Q: What is the target?

A: It is a GIY-YIG nuclease family protein from Paracoccaceae, possibly just one domain of it. The binder is a nanobody. Every structure and every effect on binding discussed here comes from computation, not measurement.

Q: The target sequence is: MPETRRAMSAAYKTRKSDAGIYALRMGDALWVGSTPTLASIENRHGFTLRQGSHPNKALQQAWLAAGERFTFETLEHLDPDLSDLARARLLKERLAYWQEELDAPKV

The starting nanobody, numbered sequentially along its chain, is: QVQLQESGGGLVQPGGSLRLSCAASGTVSLKYLMGWYRQAPGKERELVASITKKDRTNYAESVEGRFTISRDNVKNTLYLQMNSLKPEDTAMYYCRDLRTDSWGQGTQVTVSS

Where is the site?

A: On the target it takes in helical residues Y97, W98, E100, E101 and L102, strand residues R25, L30, E73 and L75, and loop residues D28 and D103. The starting nanobody has no reliably predicted position on the target.

Q: The first round is L98I, in the binder's CDR3. What happens?

A: It ranks about the same, so the starting design stays. Neither version settles into a dependable binding mode, which leaves no contacts to compare.

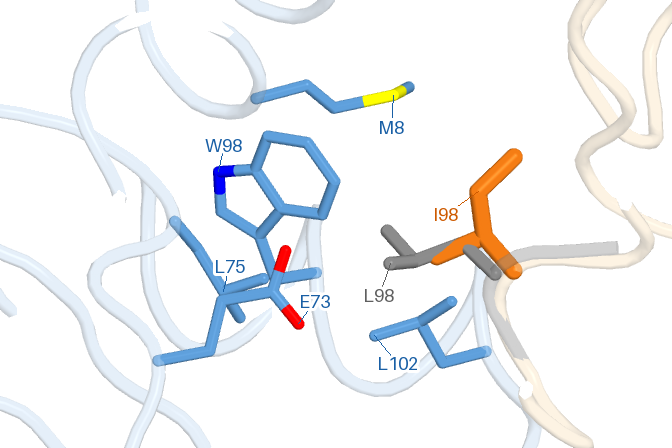
Binder substitution L98I with target M8, E73, L75, W98 and L102; in the close-ups the old side chain is gray, the new one orange and the target's residues blue. The close-ups each come from a single predicted structure, whose polar contacts are dashed; the description keeps to bonds found in a majority of the models.

Q: What about T100W, also in CDR3?

A: It ranks far higher and becomes the best design so far. The nanobody now has a credible placement, although the tryptophan itself only grazes target R25 and D28. So light a contact does not explain the size of the gain. The bulky ring may favor a CDR3 shape that lets its neighbors engage.

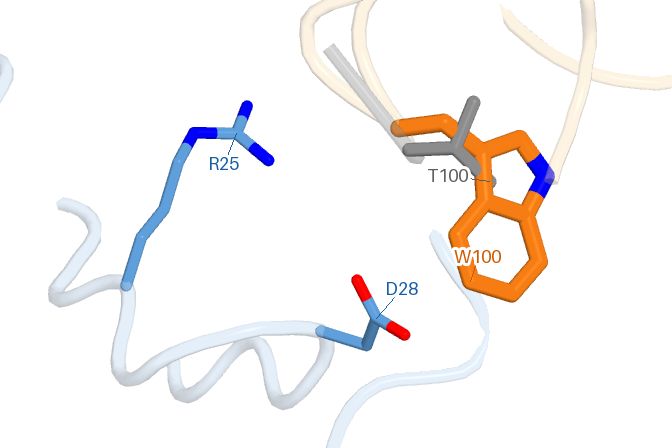
Binder substitution T100W with target R25 and D28.

Q: And R99Q, next door?

A: It is expected to hurt badly and is dropped. Binder R99 rests against target L30 and L102, hydrogen-bonds to the backbone of L102, and uses its own backbone to bond to target R25. With glutamine, the complex can no longer be modelled with confidence. The shorter, neutral side chain probably cannot match arginine's combination of a long nonpolar stem and a hydrogen-bonding tip.

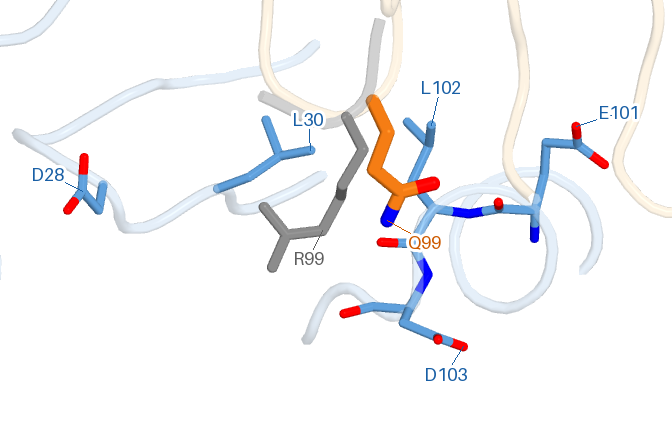
Binder substitution R99Q, laid onto the earlier design's pose, with target D28, L30, E101, L102 and D103.

Q: How does L98I fare with W100 in place?

A: This time it ranks far lower, and leucine stays. Binder L98 makes a backbone hydrogen bond to target R25 and lies against target L102, whereas the isoleucine variant has no trustworthy placement. Isoleucine branches right beside the backbone, which may disturb that arrangement. The tie in the first round presumably reflects a design with no defined interface to lose.

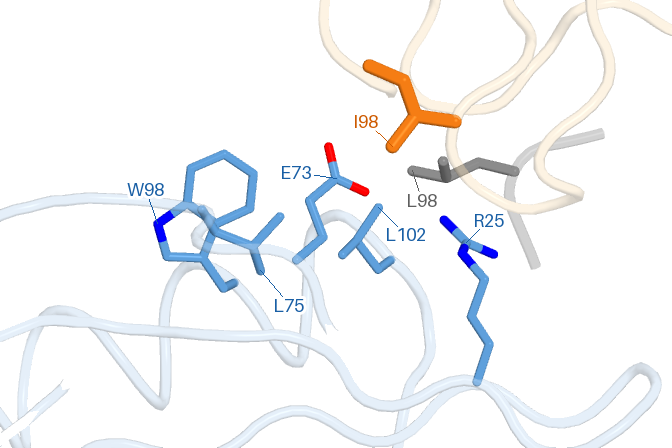
Binder substitution L98I with target R25, E73, L75, W98 and L102.

Q: What does R96D+D101I do in CDR3?

A: The pair is predicted to bind much more weakly and is discarded. Binder R96 forms a salt bridge with target E73, despite sitting near the like-charged target R25, and binder D101 leans on R25. After the change, the prediction loses its defined binding mode. An aspartate at 96 could repel E73, and isoleucine may be a poor partner for R25, but the two effects cannot be separated.

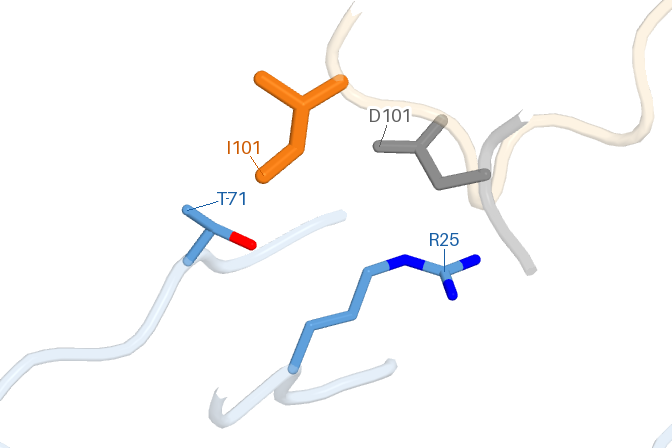
Binder substitution D101I, laid onto the earlier design's pose, with target R25 and T71.

Q: How about R99K?

A: It ranks lower, so arginine is kept. Lysine preserves the backbone bond to target R25 and hydrogen-bonds to the backbone of target L102 and D103, but it gives up arginine's snug fit against L30 and L102. Positive charge alone appears insufficient, and arginine's broader, flat end may cover these leucines better.

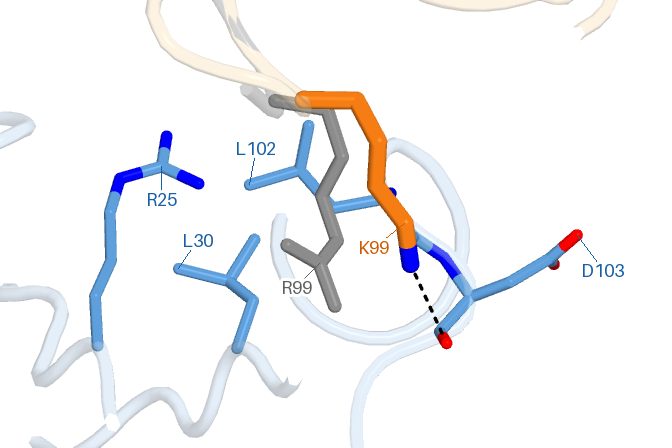
Binder substitution R99K, with the old binder laid onto the new pose, beside target R25, L30, L102 and D103.

Q: What comes of S29T, in CDR1?

A: It is expected to help, and it joins W100 in the best design so far. Neither serine nor threonine keeps a steady contact with the target. The nanobody shifts, however, and its framework residue L47 now meets target M8. The benefit seems indirect, perhaps through the shape of CDR1, and the contacts at position 29 do not account for it.

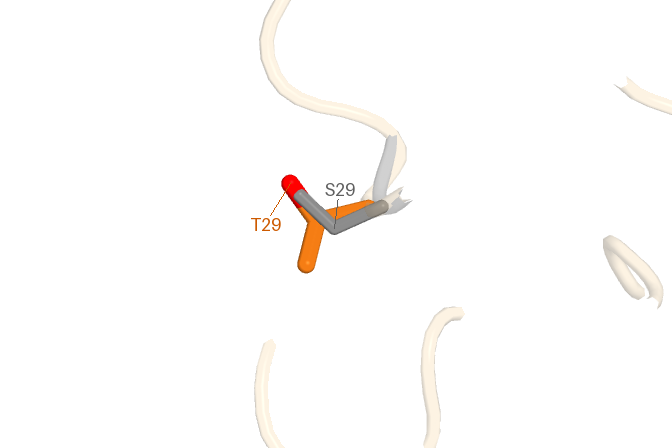
Binder substitution S29T, with the old binder laid onto the new pose and no target residue near enough to draw.

Q: Back in CDR3, what about L98W?

A: The ranking hardly moves, and leucine is retained. In the current design, binder L98 nestles against target W98 and L102. Tryptophan keeps the backbone bond to target R25 but loses those nonpolar contacts, and binder L47 parts from target M8. The contacts do not explain why this costs so little. Set beside L98I, the result suggests that branching near the backbone matters more here than size.

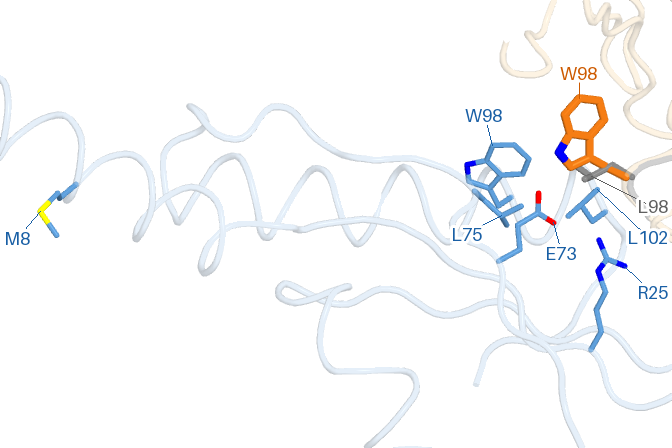
Binder substitution L98W with target M8, R25, E73, L75, W98 and L102.

Q: And R99Y+D101S?

A: Together they are expected to hurt greatly, and neither is carried forward. Before the change, binder R99 ties together target R25, L30 and L102, while binder D101 touches R25 and forms a salt bridge with it, though close to the like-charged target E73. The variant has no dependable placement. Losing R99 is a plausible cause, given the earlier substitutions there, but D101S may contribute.

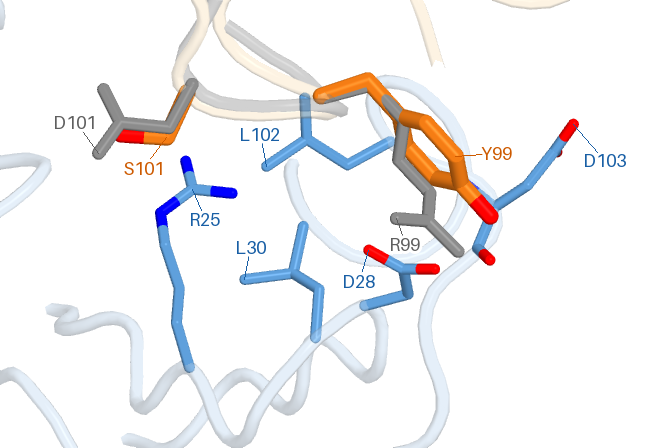
Binder substitutions R99Y+D101S, laid onto the earlier design's pose, with target R25, D28, L30, L102 and D103.

Q: What does R99K do in the design carrying T29?

A: It ranks far lower, so R99 stays. Lysine again bonds through its backbone to target R25 and reaches the backbone of target L102 and D103. This time it also lies against L102, but the contact with target L30 is still missing. That recurring loss points to L30 as a useful partner, although it does not explain why the penalty is larger here.

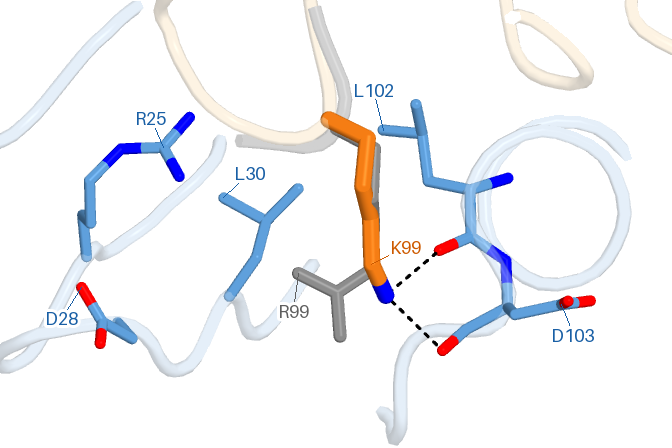
Binder substitution R99K with target R25, D28, L30, L102 and D103.

Q: What is the effect of K31Q, in CDR1?

A: No real change is predicted, and it is not adopted. Binder K31 forms a salt bridge with target D103, whereas glutamine finds no lasting partner. The nanobody also shifts, and its L47 leaves target M8. Both contacts therefore seem dispensable, the salt bridge perhaps because other binder residues also engage D103.

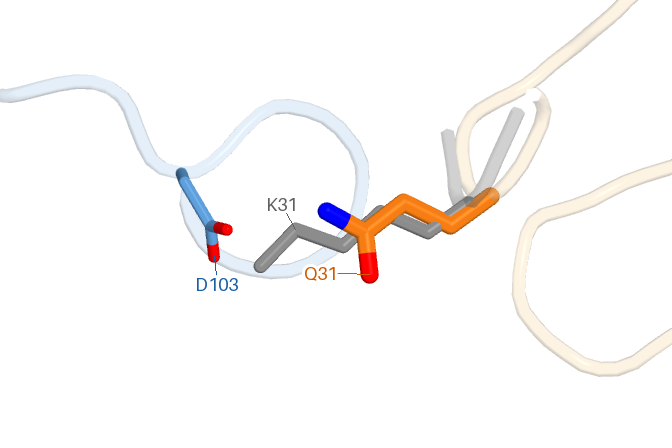
Binder substitution K31Q with target D103.

Q: And its neighbor, with Y32H?

A: The two designs rank about level, so tyrosine remains. Either ring sits against target L102 and D103 and hydrogen-bonds to D103. With histidine the binder moves, gaining a bond from its L33 backbone to target E101 and losing the contact between its L47 and target M8. An aromatic ring with a polar group appears to suit this spot, and both residues supply one.

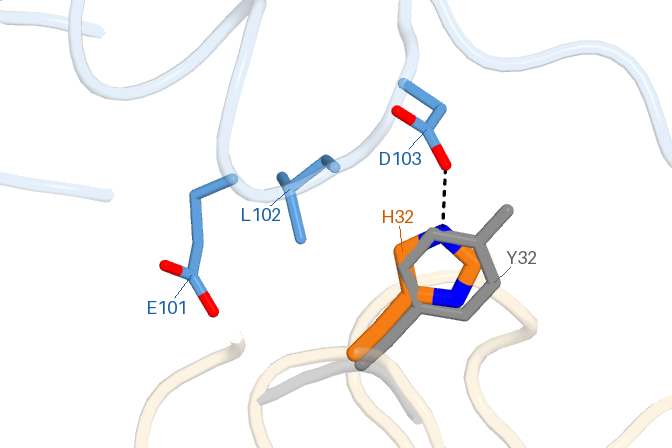
Binder substitution Y32H with target E101, L102 and D103.

Q: How does K31V+K53N, spanning CDR1 and CDR2, turn out?

A: Predicted binding is far weaker, and both lysines stay. Binder K31 pairs with target D103. Binder K53 forms salt bridges with target E100 and D103, bonds to the backbone of E100, and both touches target E101 and bonds to it through its own backbone. Without these lysines, the nanobody's position becomes uncertain. Since K31Q is tolerated, losing K53 from this acidic patch is the likelier cause, but neither K31V nor K53N is tested alone.

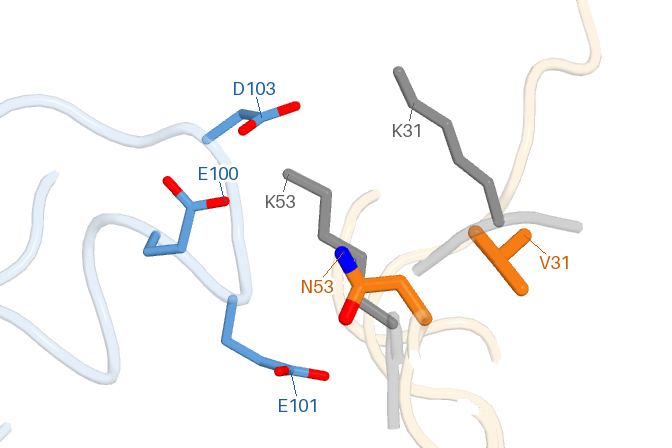
Binder substitutions K31V+K53N, laid onto the earlier design's pose, with target E100, E101 and D103.

Q: What about L33R+D101N, in CDR1 and CDR3?

A: This pair ranks far higher and becomes the best design so far. Binder L33 lies against target M8, W98 and E101. Arginine leaves M8 but stays against W98 and E101, adding a salt bridge to E101 and a hydrogen bond to target Y97. Binder N101 still touches target R25, giving up aspartate's salt bridge there but also its unfavorable closeness to target E73. Elsewhere, binder Q1 meets target D28, and binder L47 loses M8. This round alone cannot divide the credit between the substitutions.

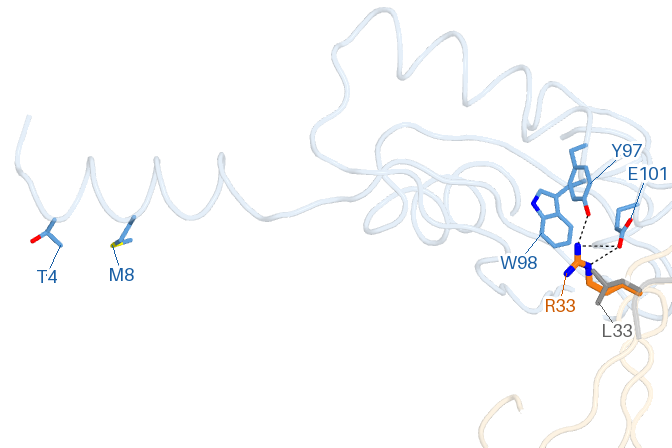
Binder substitution L33R with target T4, M8, Y97, W98 and E101.

Q: What happens with N101D?

A: It makes little difference to the ranking, and asparagine stays. Aspartate also touches target R25, the like-charge approach to target E73 returns, and binder Q1 loses target D28. Because undoing D101N costs essentially nothing, the previous gain can be attributed mainly to L33R.

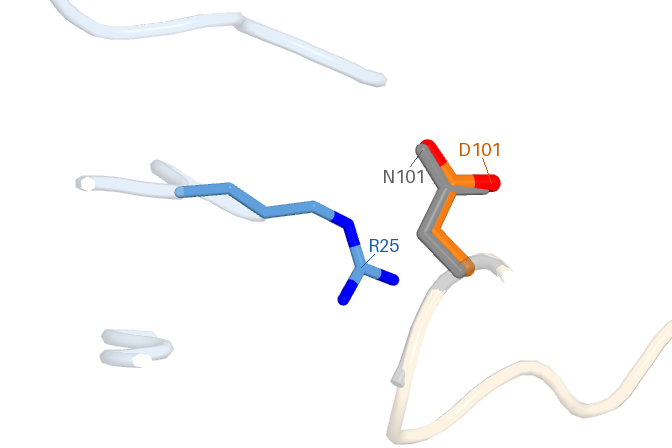
Binder substitution N101D with target R25.

Q: And R33K?

A: Lysine is predicted to bind more weakly, so arginine is kept. It still rests against target W98 and E101, but the hydrogen bond to Y97 and the salt bridge with E101 are gone. Arginine's longer reach and branched tip probably let it make polar contacts that lysine misses despite having the same charge.

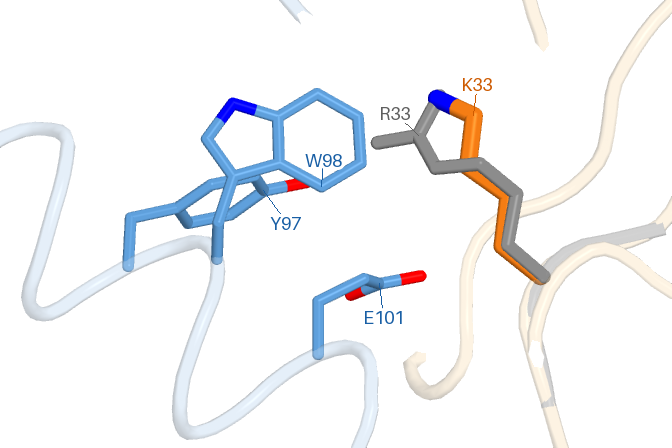
Binder substitution R33K with target Y97, W98 and E101.

Q: Which design is best overall?

A: It is the one carrying S29T+L33R+T100W+D101N, which ranks far above the start and has a confidently predicted interface. Its sequence is: QVQLQESGGGLVQPGGSLRLSCAASGTVTLKYRMGWYRQAPGKERELVASITKKDRTNYAESVEGRFTISRDNVKNTLYLQMNSLKPEDTAMYYCRDLRWNSWGQGTQVTVSS

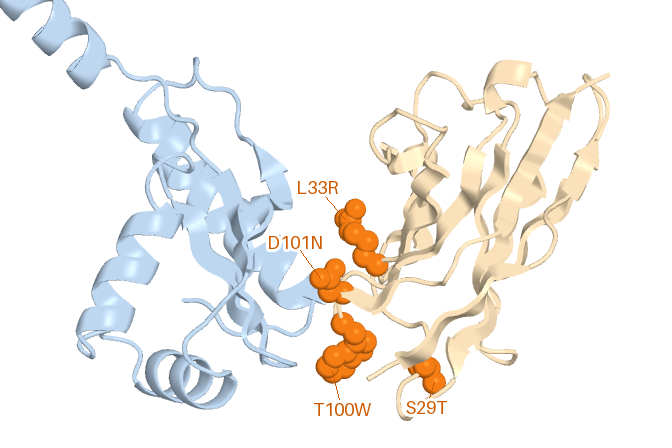
The whole final complex, with the target pale blue, the binder pale orange and the side chains that differ from the start as orange spheres.

Q: What does this target want from a binder?

A: The predictions favor positive side chains facing its acidic residues. Arginine at binder position 33 engages target Y97, W98 and E101, and arginine at 99 covers target L30 and L102. Binder K53 pairs with target E100 and D103, and binder R96 with target E73, although both are tested only in double substitutions.

They also favor a CDR3 whose backbone at 98 and 99 bonds to target R25, with leucine, or a tolerated tryptophan, at 98. Tryptophan at binder 100 and threonine at 29 are expected to help, apparently indirectly. Binder position 32 suits a polar aromatic ring beside target L102 and D103, position 31 accepts lysine or glutamine, and position 101 accepts asparagine or aspartate.

The changes to avoid in the binder are isoleucine at 98, lysine in place of arginine at 33 or 99, glutamine at 99, and probably any loss of positive charge at 53 or 96.